The target is a bacterial N-acetyltransferase: MSNEGLEIRHHDEGSQGEYRAHLSNSDKIGRLTWKKRGENVRVADHTLVPKEIGGRGIAAALVDALIKDARQEGFKIVPQCSYVEKKFDEHPEWSDLRAL

The starting binder is a nanobody, numbered sequentially along its chain: EVQLVESGGGVVQPGGSLRLSCAASGFTISDATIYWYRQAAGIERELIASINDYGISYYVDSVKGRFTISRDNSENTMYLQMNSLRAEDTGLYYCAALIHRSRIYYLYWGQGTLVTVSS

Structure prediction before any mutation:
């Protein structure tokens, strides 16, 4: 039985974008959206995982993907979404990535 | 081909300890975020611990101070040391890895290993 695997793809439209999480056997997607604020800041404003694909660690993986991209690409994050804000509060090692 | 294989589950008395292992192949564990989840009968999987590619760990409150996540890069293996086990720790324990390849993040899961805490 294959591991169903979860793929997270980032869709960057410049002034806004989102991370989309897909399971290979579902048309439901998890999403984490952002909007640009200036050149190096992204406001993470929504995290949404449909119930049909819940309980698979998708929201945490979406945030972890955003964090890894921030470190690699050099942007900071305003955690406007309550889920992302909670994750930042739980991770003091991310404090250098946080913008106000 | 990415694989994660858990082992080390079993039956243990309350207050006891177990060490779970997660052997990885097809990727280098130091490049990934590693997670441990557990699933009790009739409920959804819950994240209980993670370790990032810098080696910084996160734990949920219910296991903090009792469980320790670690990794051995030379063995490409992750561990979960579980101490002071309680009946509510009974469940199927999964490791997972978030891997970044070619602009896509992949989350892979192991098969799970069963931990039963009973007197």
């Amino acid at each position: 039985m294959s591991n169903e695997g979860l793929e997270i793809r980032h869709h960057d439209e410049g002034s806004q974008g989102e991370y989309r999480a897909h399971l290979s056997n579902s048309d439901k997607i998890g999403r984490l959206t952002w909007k640009k604020r200036g050149e190096n800041v992204r406001v993470a404003d929504h995290t949404l995982v449909p119930k049909e694909i819940g309980g698979r660690g998708i929201a945490a993986a979406l945030v972890d993907a955003l964090i890894k991209d921030a470190r690699q690409e050099g942007f900071k994050i305003v955690p406007q979404c309550s889920y992302v804000e909670k994750k930042f509060d739980e991770h003091p090692e991310w404090s250098d990535l946080r913008a106000l | 081909e990415v694989q994660l294989v858990e082992s080390g589950g079993g039956v243990v008395q309350p207050g006891g300890s177990l060490r779970l292992s997660c052997a990885a192949s097809g990727f280098t564990i130091s490049d990934a975020t590693i997670y441990w989840y557990r699933q009790a009968a009739g409920i959804e999987r819950e994240l209980i611990a993670s370790i990032n590619d810098y080696g910084i760990s996160y734990y949920v409150d219910s296991v903090k101070g009792r469980f320790t996540i670690s990794r051995d890069n030379s063995e490409n293996t992750m561990y979960l040391q579980m101490n002071s086990l309680r009946a509510e720790d009974t469940g199927l324990y999964y490791c997972a890895a978030l891997i970044h390849r070619s602009r896509i993040y992949y989350l892979y899961w192991g098969q799970g290993t069963l931990v039963t805490v009973s007197s």

None of these binders was made or tested, so every structure and binding effect is computed rather than measured.

Would you say that swapping the binder's Tyr58 to Phe and Tyr105 to Phe makes it bind more tightly or more loosely than the starting design?

Result: Neither; it is predicted to bind about as well. Each swap removes only a hydroxyl. Position 58, in CDR2, loses a hydrogen bond to the target's Glu90 but still rests against Glu90 and His91. Position 105, in CDR3, loses hydrogen bonds to the target's Asp69 and the backbone of Ala65, while its ring stays against Ala65, Lys68 and Asp69. The rings seem to matter more than their hydroxyls. The starting design remains the reference, the best design so far, on which each new mutant is built.

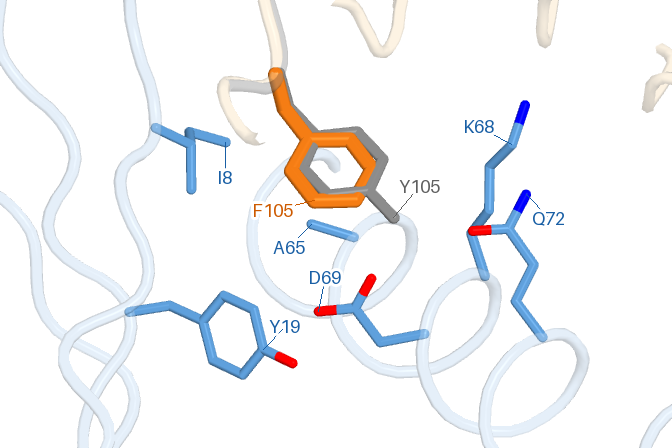
Tyr105 to Phe, with the old side chain gray, the new one orange, and target residues including Ile8, Ala65, Lys68 and Asp69 blue. Dashes in these pictures mark polar contacts in a single prediction; only those that persist from model to model count as bonds in the text.

Does swapping His100 to Asn and Tyr106 to Leu disrupt the binder's association with the target?

Result: Yes, predicted association suffers. Both positions are in CDR3. His100 only grazes the target's Asp69 and Gln72, and Asn grazes Gln72 alone. Leu106 lies against the target's Glu7, as Tyr did. Such small changes do not explain the loss or show which swap causes it. We keep neither.

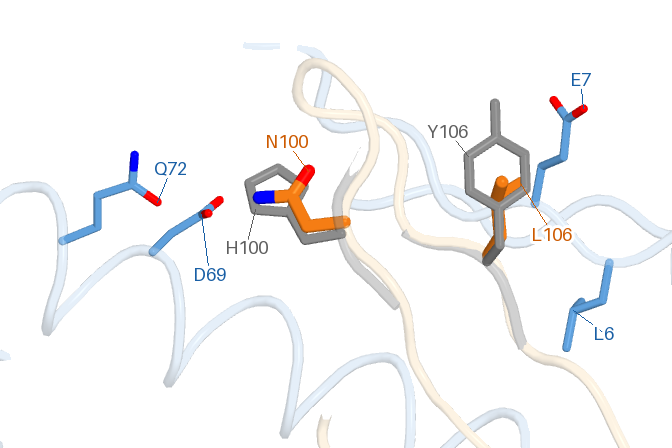
Tyr106 to Leu and His100 to Asn, with the target's Leu6, Glu7, Asp69 and Gln72.

Does Tyr54 to Leu, in the binder's CDR2, weaken binding?

Result: No, it is predicted to strengthen it. Tyr54 leans on the target's Arg71, whereas the smaller Leu makes no lasting contact with the target. The contacts offer no reason for the gain, though the ring on Arg71 is evidently dispensable. This mutant becomes the reference.

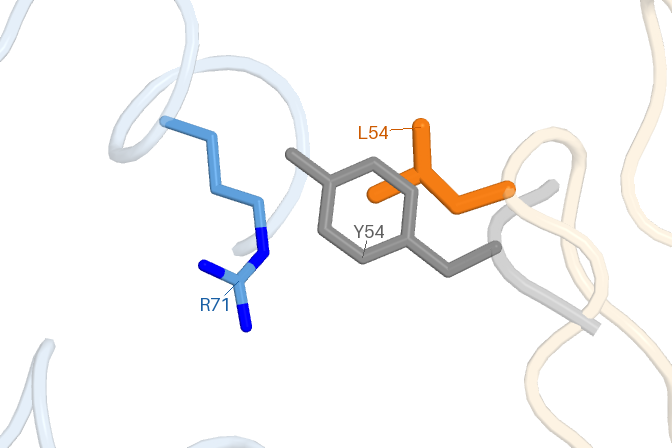
Tyr54 to Leu, with the target's Arg71.

Suppose we introduce Ile56 to Asn and Tyr106 to Gln into the binder. What happens to binding?

Result: Predicted binding decreases. In CDR2, Asn56 keeps the contact that Ile had with the target's Glu93. Gln106 replaces the ring's packing on the target's Glu7 with a hydrogen bond. An exposed hydrogen bond competes with water and may not repay the lost packing, but either swap could be responsible. The reference stands.

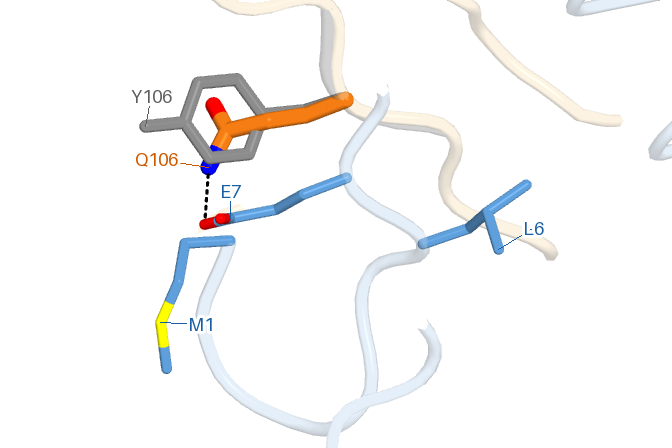
Tyr106 to Gln, with the target's Met1, Leu6 and Glu7.

With Leu98 to Arg and Tyr105 to Phe, does the binder hold the target more tightly or more loosely than the reference does?

Result: Far more loosely, by prediction, and the mutant cannot be placed on the target with confidence. In the reference, Leu98 of CDR3 sits against the target's Asp64. You might expect Arg to pair with that acid, but a long, charged side chain may not fit where Leu does. Since Phe105 was tolerated earlier, suspicion falls on Arg98, although it is not tested alone. Both swaps are dropped.

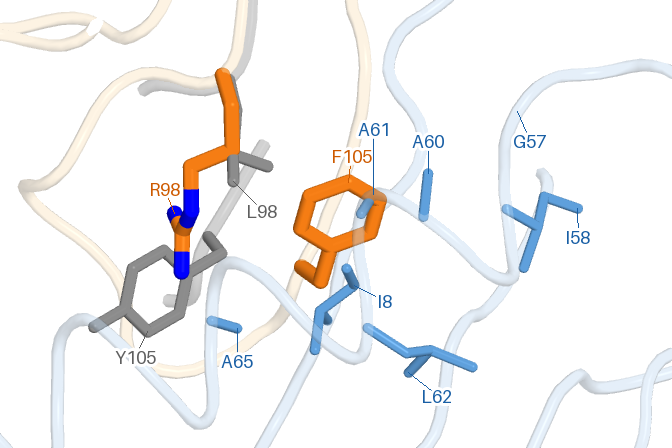
Tyr105 to Phe and Leu98 to Arg, laid onto the earlier design's pose, with target residues including Ile8, Ala60, Ala61 and Ala65.

Is association disrupted when the binder's Ile56 goes to Leu and Tyr106 to Ile?

Result: Yes, modelled association is badly disrupted. Leu56 still meets the target's Glu93, but Ile106 only brushes its Glu4, Leu6 and Glu7, where Tyr lay firmly against Glu7. A short, branched side chain may be a poor substitute for a broad ring, though Leu56 could share the blame. The reference is unchanged.

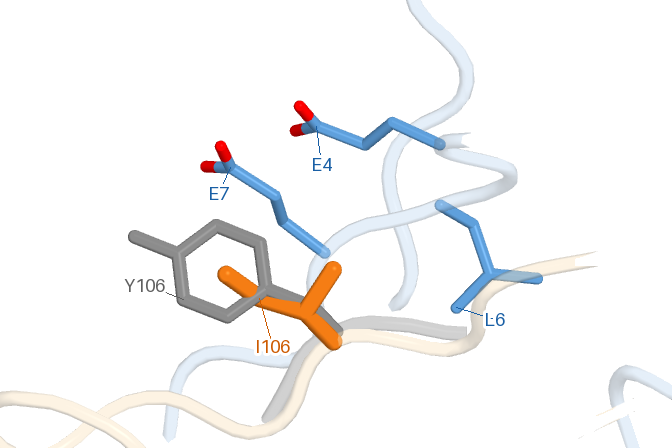
Tyr106 to Ile, with the target's Glu4, Leu6 and Glu7.

Do the binder swaps Tyr58 to Asp and Leu98 to Gly weaken binding?

Result: Yes, predicted binding is far weaker, and no reliable bound arrangement emerges. We can reason only from the old contacts. Asp58 would replace the ring on the target's Glu90 and His91 with a negative charge beside an acid, and Gly98 would remove the side chain that meets the target's Asp64. Either could be costly, and neither is kept.

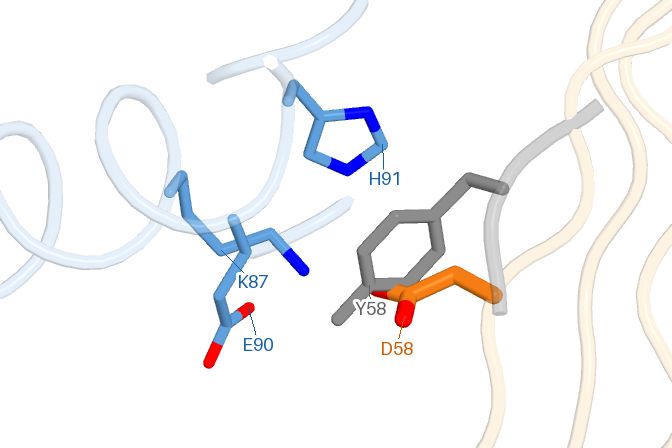
Tyr58 to Asp, with the target's Lys87, Glu90 and His91.

Say we change the binder's Tyr35 to Asn and Tyr58 to Ala. What happens to binding?

Result: Computed binding falls sharply. Tyr35, in CDR1, both presses against the target's Asp64 and hydrogen bonds to it, and Asn keeps only the bond. Ala58 still touches the target's His91 but loses Glu90. Removing two rings probably leaves the interface poorly filled, though we cannot divide the cost between them. We stay with the reference.

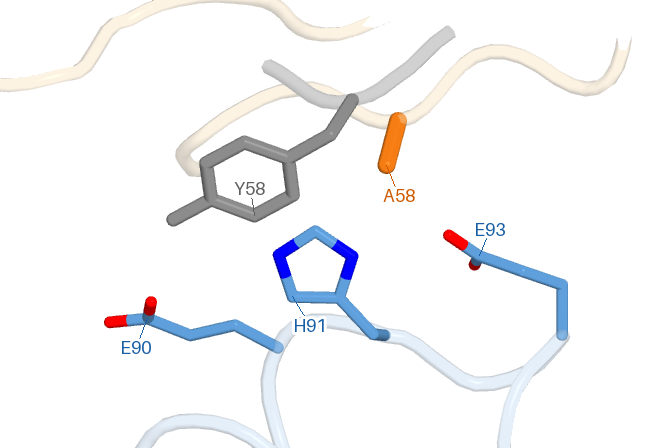
Tyr58 to Ala, with the target's Glu90, His91 and Glu93.

Can you tell me whether Tyr105 to Trp makes the binder's grip tighter or looser?

Result: Much looser, the prediction says. Trp105 keeps the backbone hydrogen bond with the target's Ile8 and lies against Ile8, Ala65 and Lys68, but it loses both packing and hydrogen bonding with Asp69. Phe also lacked that hydrogen bond and was tolerated in the first mutant, so the likelier problem is the fit of the larger ring. Tyr105 stays.

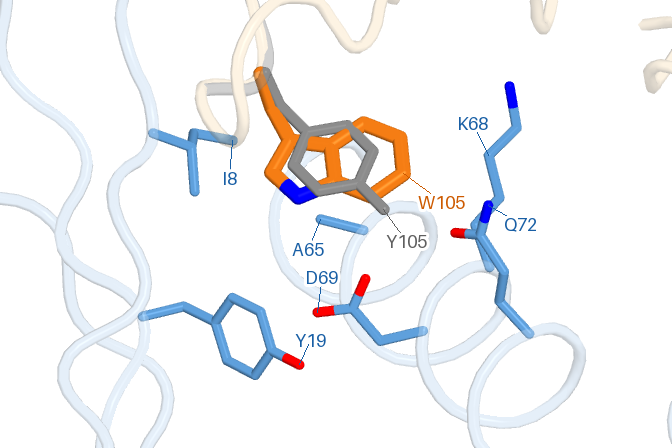
Tyr105 to Trp, with target residues including Ile8, Ala65, Lys68 and Asp69.

Does Tyr105 to Glu disrupt the binder's association with the target?

Result: Yes, it is predicted to do so severely, leaving the binder's position uncertain. The target's Lys68 might look like a partner for Glu, but Asp69 is right next to it. Repulsion from that acid, together with the loss of the ring's packing, is a plausible explanation. The swap is discarded.

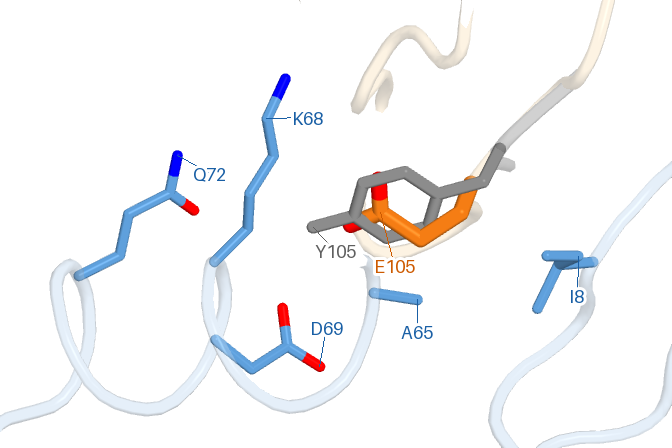
Tyr105 to Glu, with the target's Ile8, Ala65, Lys68, Asp69 and Gln72.

Is binding weakened by swapping the binder's Ser30 to Arg and Tyr58 to Phe?

Result: No, modelled binding looks about the same. Position 30, in CDR1, has no stable contact with the target as either Ser or Arg. Phe58 again gives up the hydrogen bond to the target's Glu90 while staying against Glu90 and His91, which supports the idea that this hydroxyl is optional. With no gain, the reference holds.

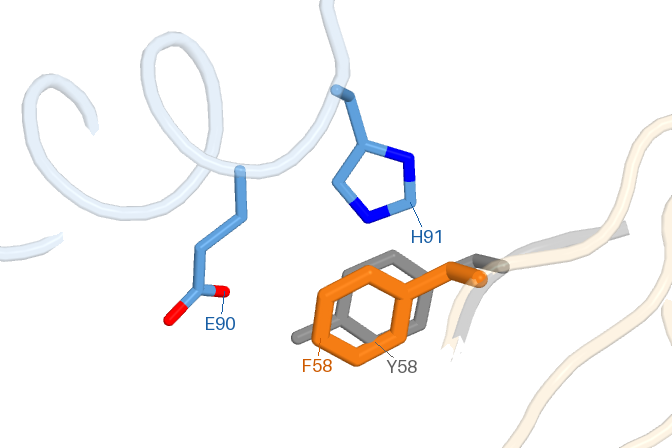
Tyr58 to Phe, with the target's Glu90 and His91.

Imagine we swap the binder's Tyr35 to Glu. What happens to binding?

Result: Predicted binding drops steeply, and the complex can no longer be modelled with confidence. Tyr35 offers the target's Asp64 a ring and a hydrogen bond. Glu would remove both and bring one negative charge up to another, which probably accounts for the loss. We keep Tyr35.

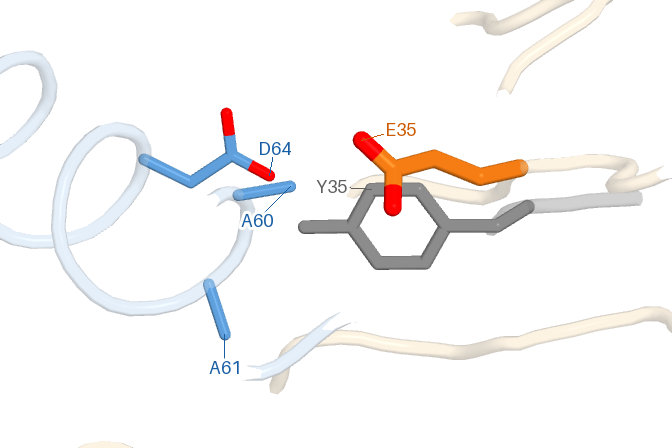
Tyr35 to Glu, with the target's Ala60, Ala61 and Asp64.

Would you expect a mutant with Ile56 to Val and Tyr58 to Phe to bind more tightly or more loosely?

Result: It is predicted to bind more tightly than the reference. Val56 keeps Ile's branching next to the backbone and, with one carbon fewer, still meets the target's Glu93. Phe58 stays on the target's Glu90 and His91 without the hydrogen bond. Earlier mutants with Phe58 were neutral, which hints at Val56, but that swap is not isolated and the contacts show no clear cause. Both swaps join Leu54 in the new reference.

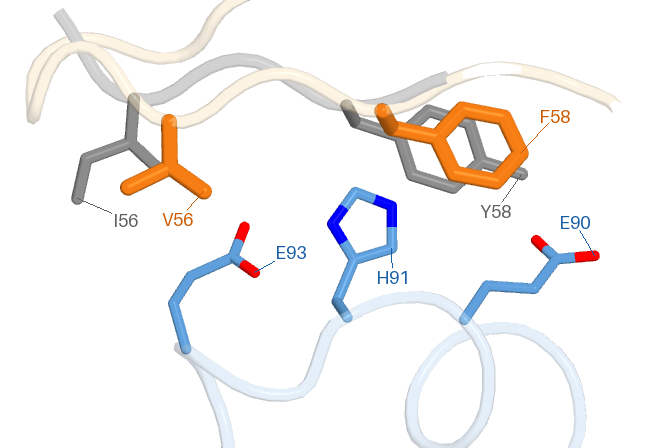
Tyr58 to Phe and Ile56 to Val, with the target's Glu90, His91 and Glu93.

Do Tyr105 to Asn and Leu107 to His disrupt the binder's association with the target?

Result: Yes, computed association is far poorer, with no trustworthy placement of the binder. In the reference, these CDR3 residues pair backbone to backbone with a target strand, Tyr105 with Ile8 and Leu107 with Leu6. The Leu107 side chain also nestles against Leu6. Polar replacements could in principle make the same backbone bonds, so the pairing may depend on the side-chain packing around it. Neither swap is carried forward.

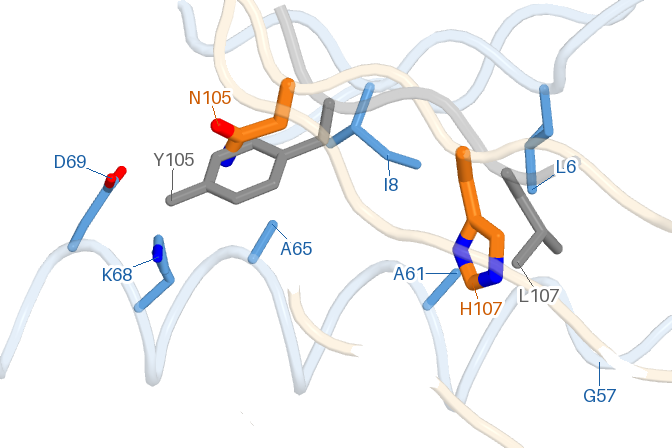
Tyr105 to Asn and Leu107 to His, with target residues including Leu6, Ile8, Ala65 and Asp69.

Does changing the binder's Thr33 to Lys and Phe58 back to Tyr weaken binding?

Result: No, predicted binding is essentially unaffected. Thr33, in CDR1, only skims the target's Asp64 and Lys68, whereas Lys lies against Asp64 and forms a salt bridge with it. Meanwhile the binder's Asp31 loses its backbone hydrogen bond to the target's Lys68, and Tyr58 sits on Glu90 and His91 much as Phe did. The lost bond, or the cost of stripping water from charges, may offset the salt bridge. The reference stays as it is.

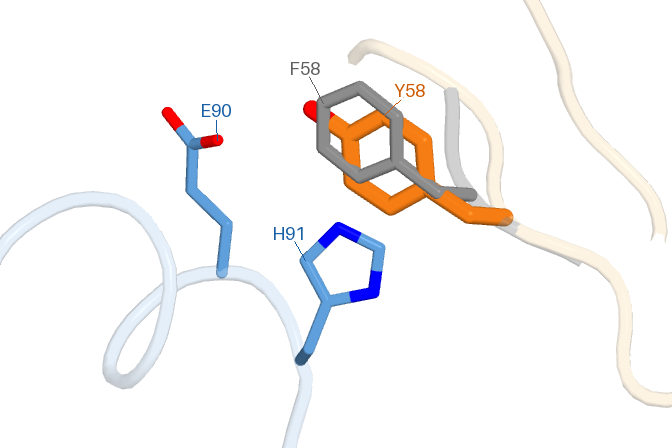
Phe58 to Tyr, with the target's Glu90 and His91.

Suppose we swap the binder's Tyr35 to Phe and Phe58 to Val. What happens to binding?

Result: It is expected to decrease greatly. Phe35 loses the target's Asp64 altogether and only just reaches Ala60, while Val58 still touches Glu90 and His91. The hydroxyl may matter more at 35 than at 58 or 105, but the ring lost at 58 could also contribute. Both swaps are set aside.

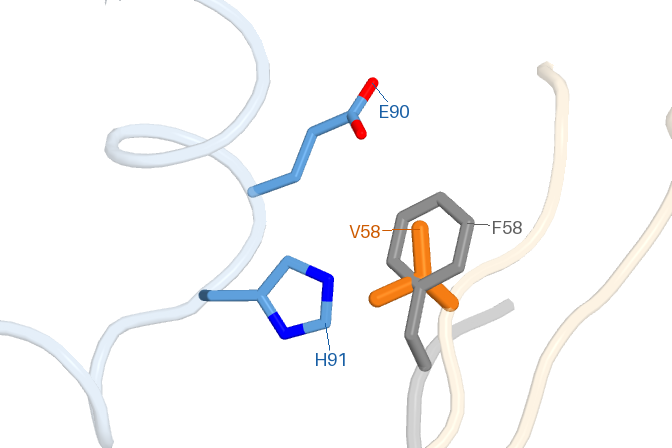
Phe58 to Val, with the target's Glu90 and His91.

With Thr33 to Val and Ser57 to Pro, does the binder hold on more tightly or more loosely?

Result: More tightly than the reference, by prediction. Val is shaped like Thr, with a methyl in place of the hydroxyl, and it settles against the target's Asp64, which Thr hardly reached. Position 57, in CDR2, makes no persistent target contact before or after, though Pro might stiffen the loop. Better packing or a steadier loop could each help, and we cannot separate them. Both swaps are kept.

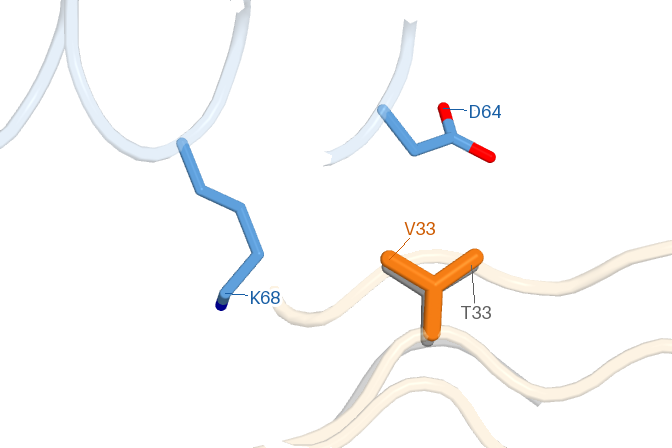
Thr33 to Val, with the target's Asp64 and Lys68.

This mutant is the best design overall. It carries Thr33 to Val, Tyr54 to Leu, Ile56 to Val, Ser57 to Pro and Tyr58 to Phe, and it is predicted to bind far better than the start, with a confidently modelled interface.

Its sequence is: EVQLVESGGGVVQPGGSLRLSCAASGFTISDAVIYWYRQAAGIERELIASINDLGVPFYVDSVKGRFTISRDNSENTMYLQMNSLRAEDTGLYYCAALIHRSRIYYLYWGQGTLVTVSS

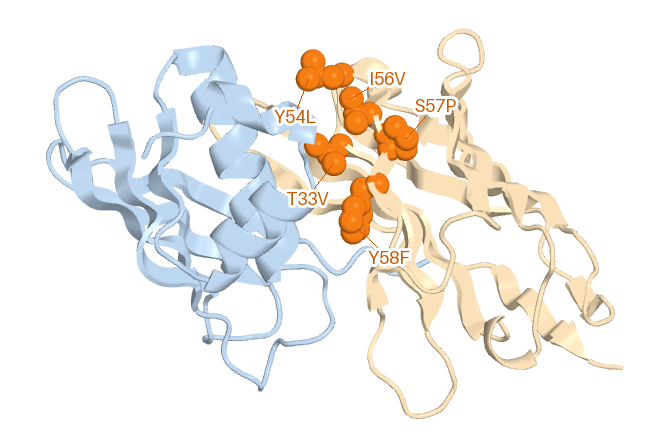
The whole final complex, with the target pale blue, the binder pale orange, and the side chains that differ from the start as orange spheres.

So what does this target want from a binder? The predictions favor a CDR3 whose backbone pairs with the target's Leu6 and Ile8, supported by Leu107 and a single aromatic ring at 105. Tyr suits 105 and Phe appears tolerated, whereas Trp and Glu each do great harm. Tyr106 is worth keeping against the target's Glu7, since every mutant replacing it fares worse, though always alongside another swap.

Around the target's helical Asp64, the predictions favor uncharged side chains that pack closely: Val33, Leu98 and the hydrogen-bonding Tyr35. The best design also retains Asp53's salt bridge and Asp31's backbone hydrogen bond to the target's Lys68, although no swap probes them. Facing the target's Glu90, His91 and Glu93, the favored CDR2 has Phe or Tyr at 58 and a compact Val at 56, with Leu54 and Pro57 making no lasting contact.

The changes to avoid, by these predictions, are acids facing the target's acids, small side chains in place of the rings at 35, 58 and 105, and probably Arg or Gly at 98. A new hydrogen bond or salt bridge does not guarantee stronger predicted binding. The gains come from modest, nonpolar swaps in CDR1 and CDR2 that leave the main contacts intact.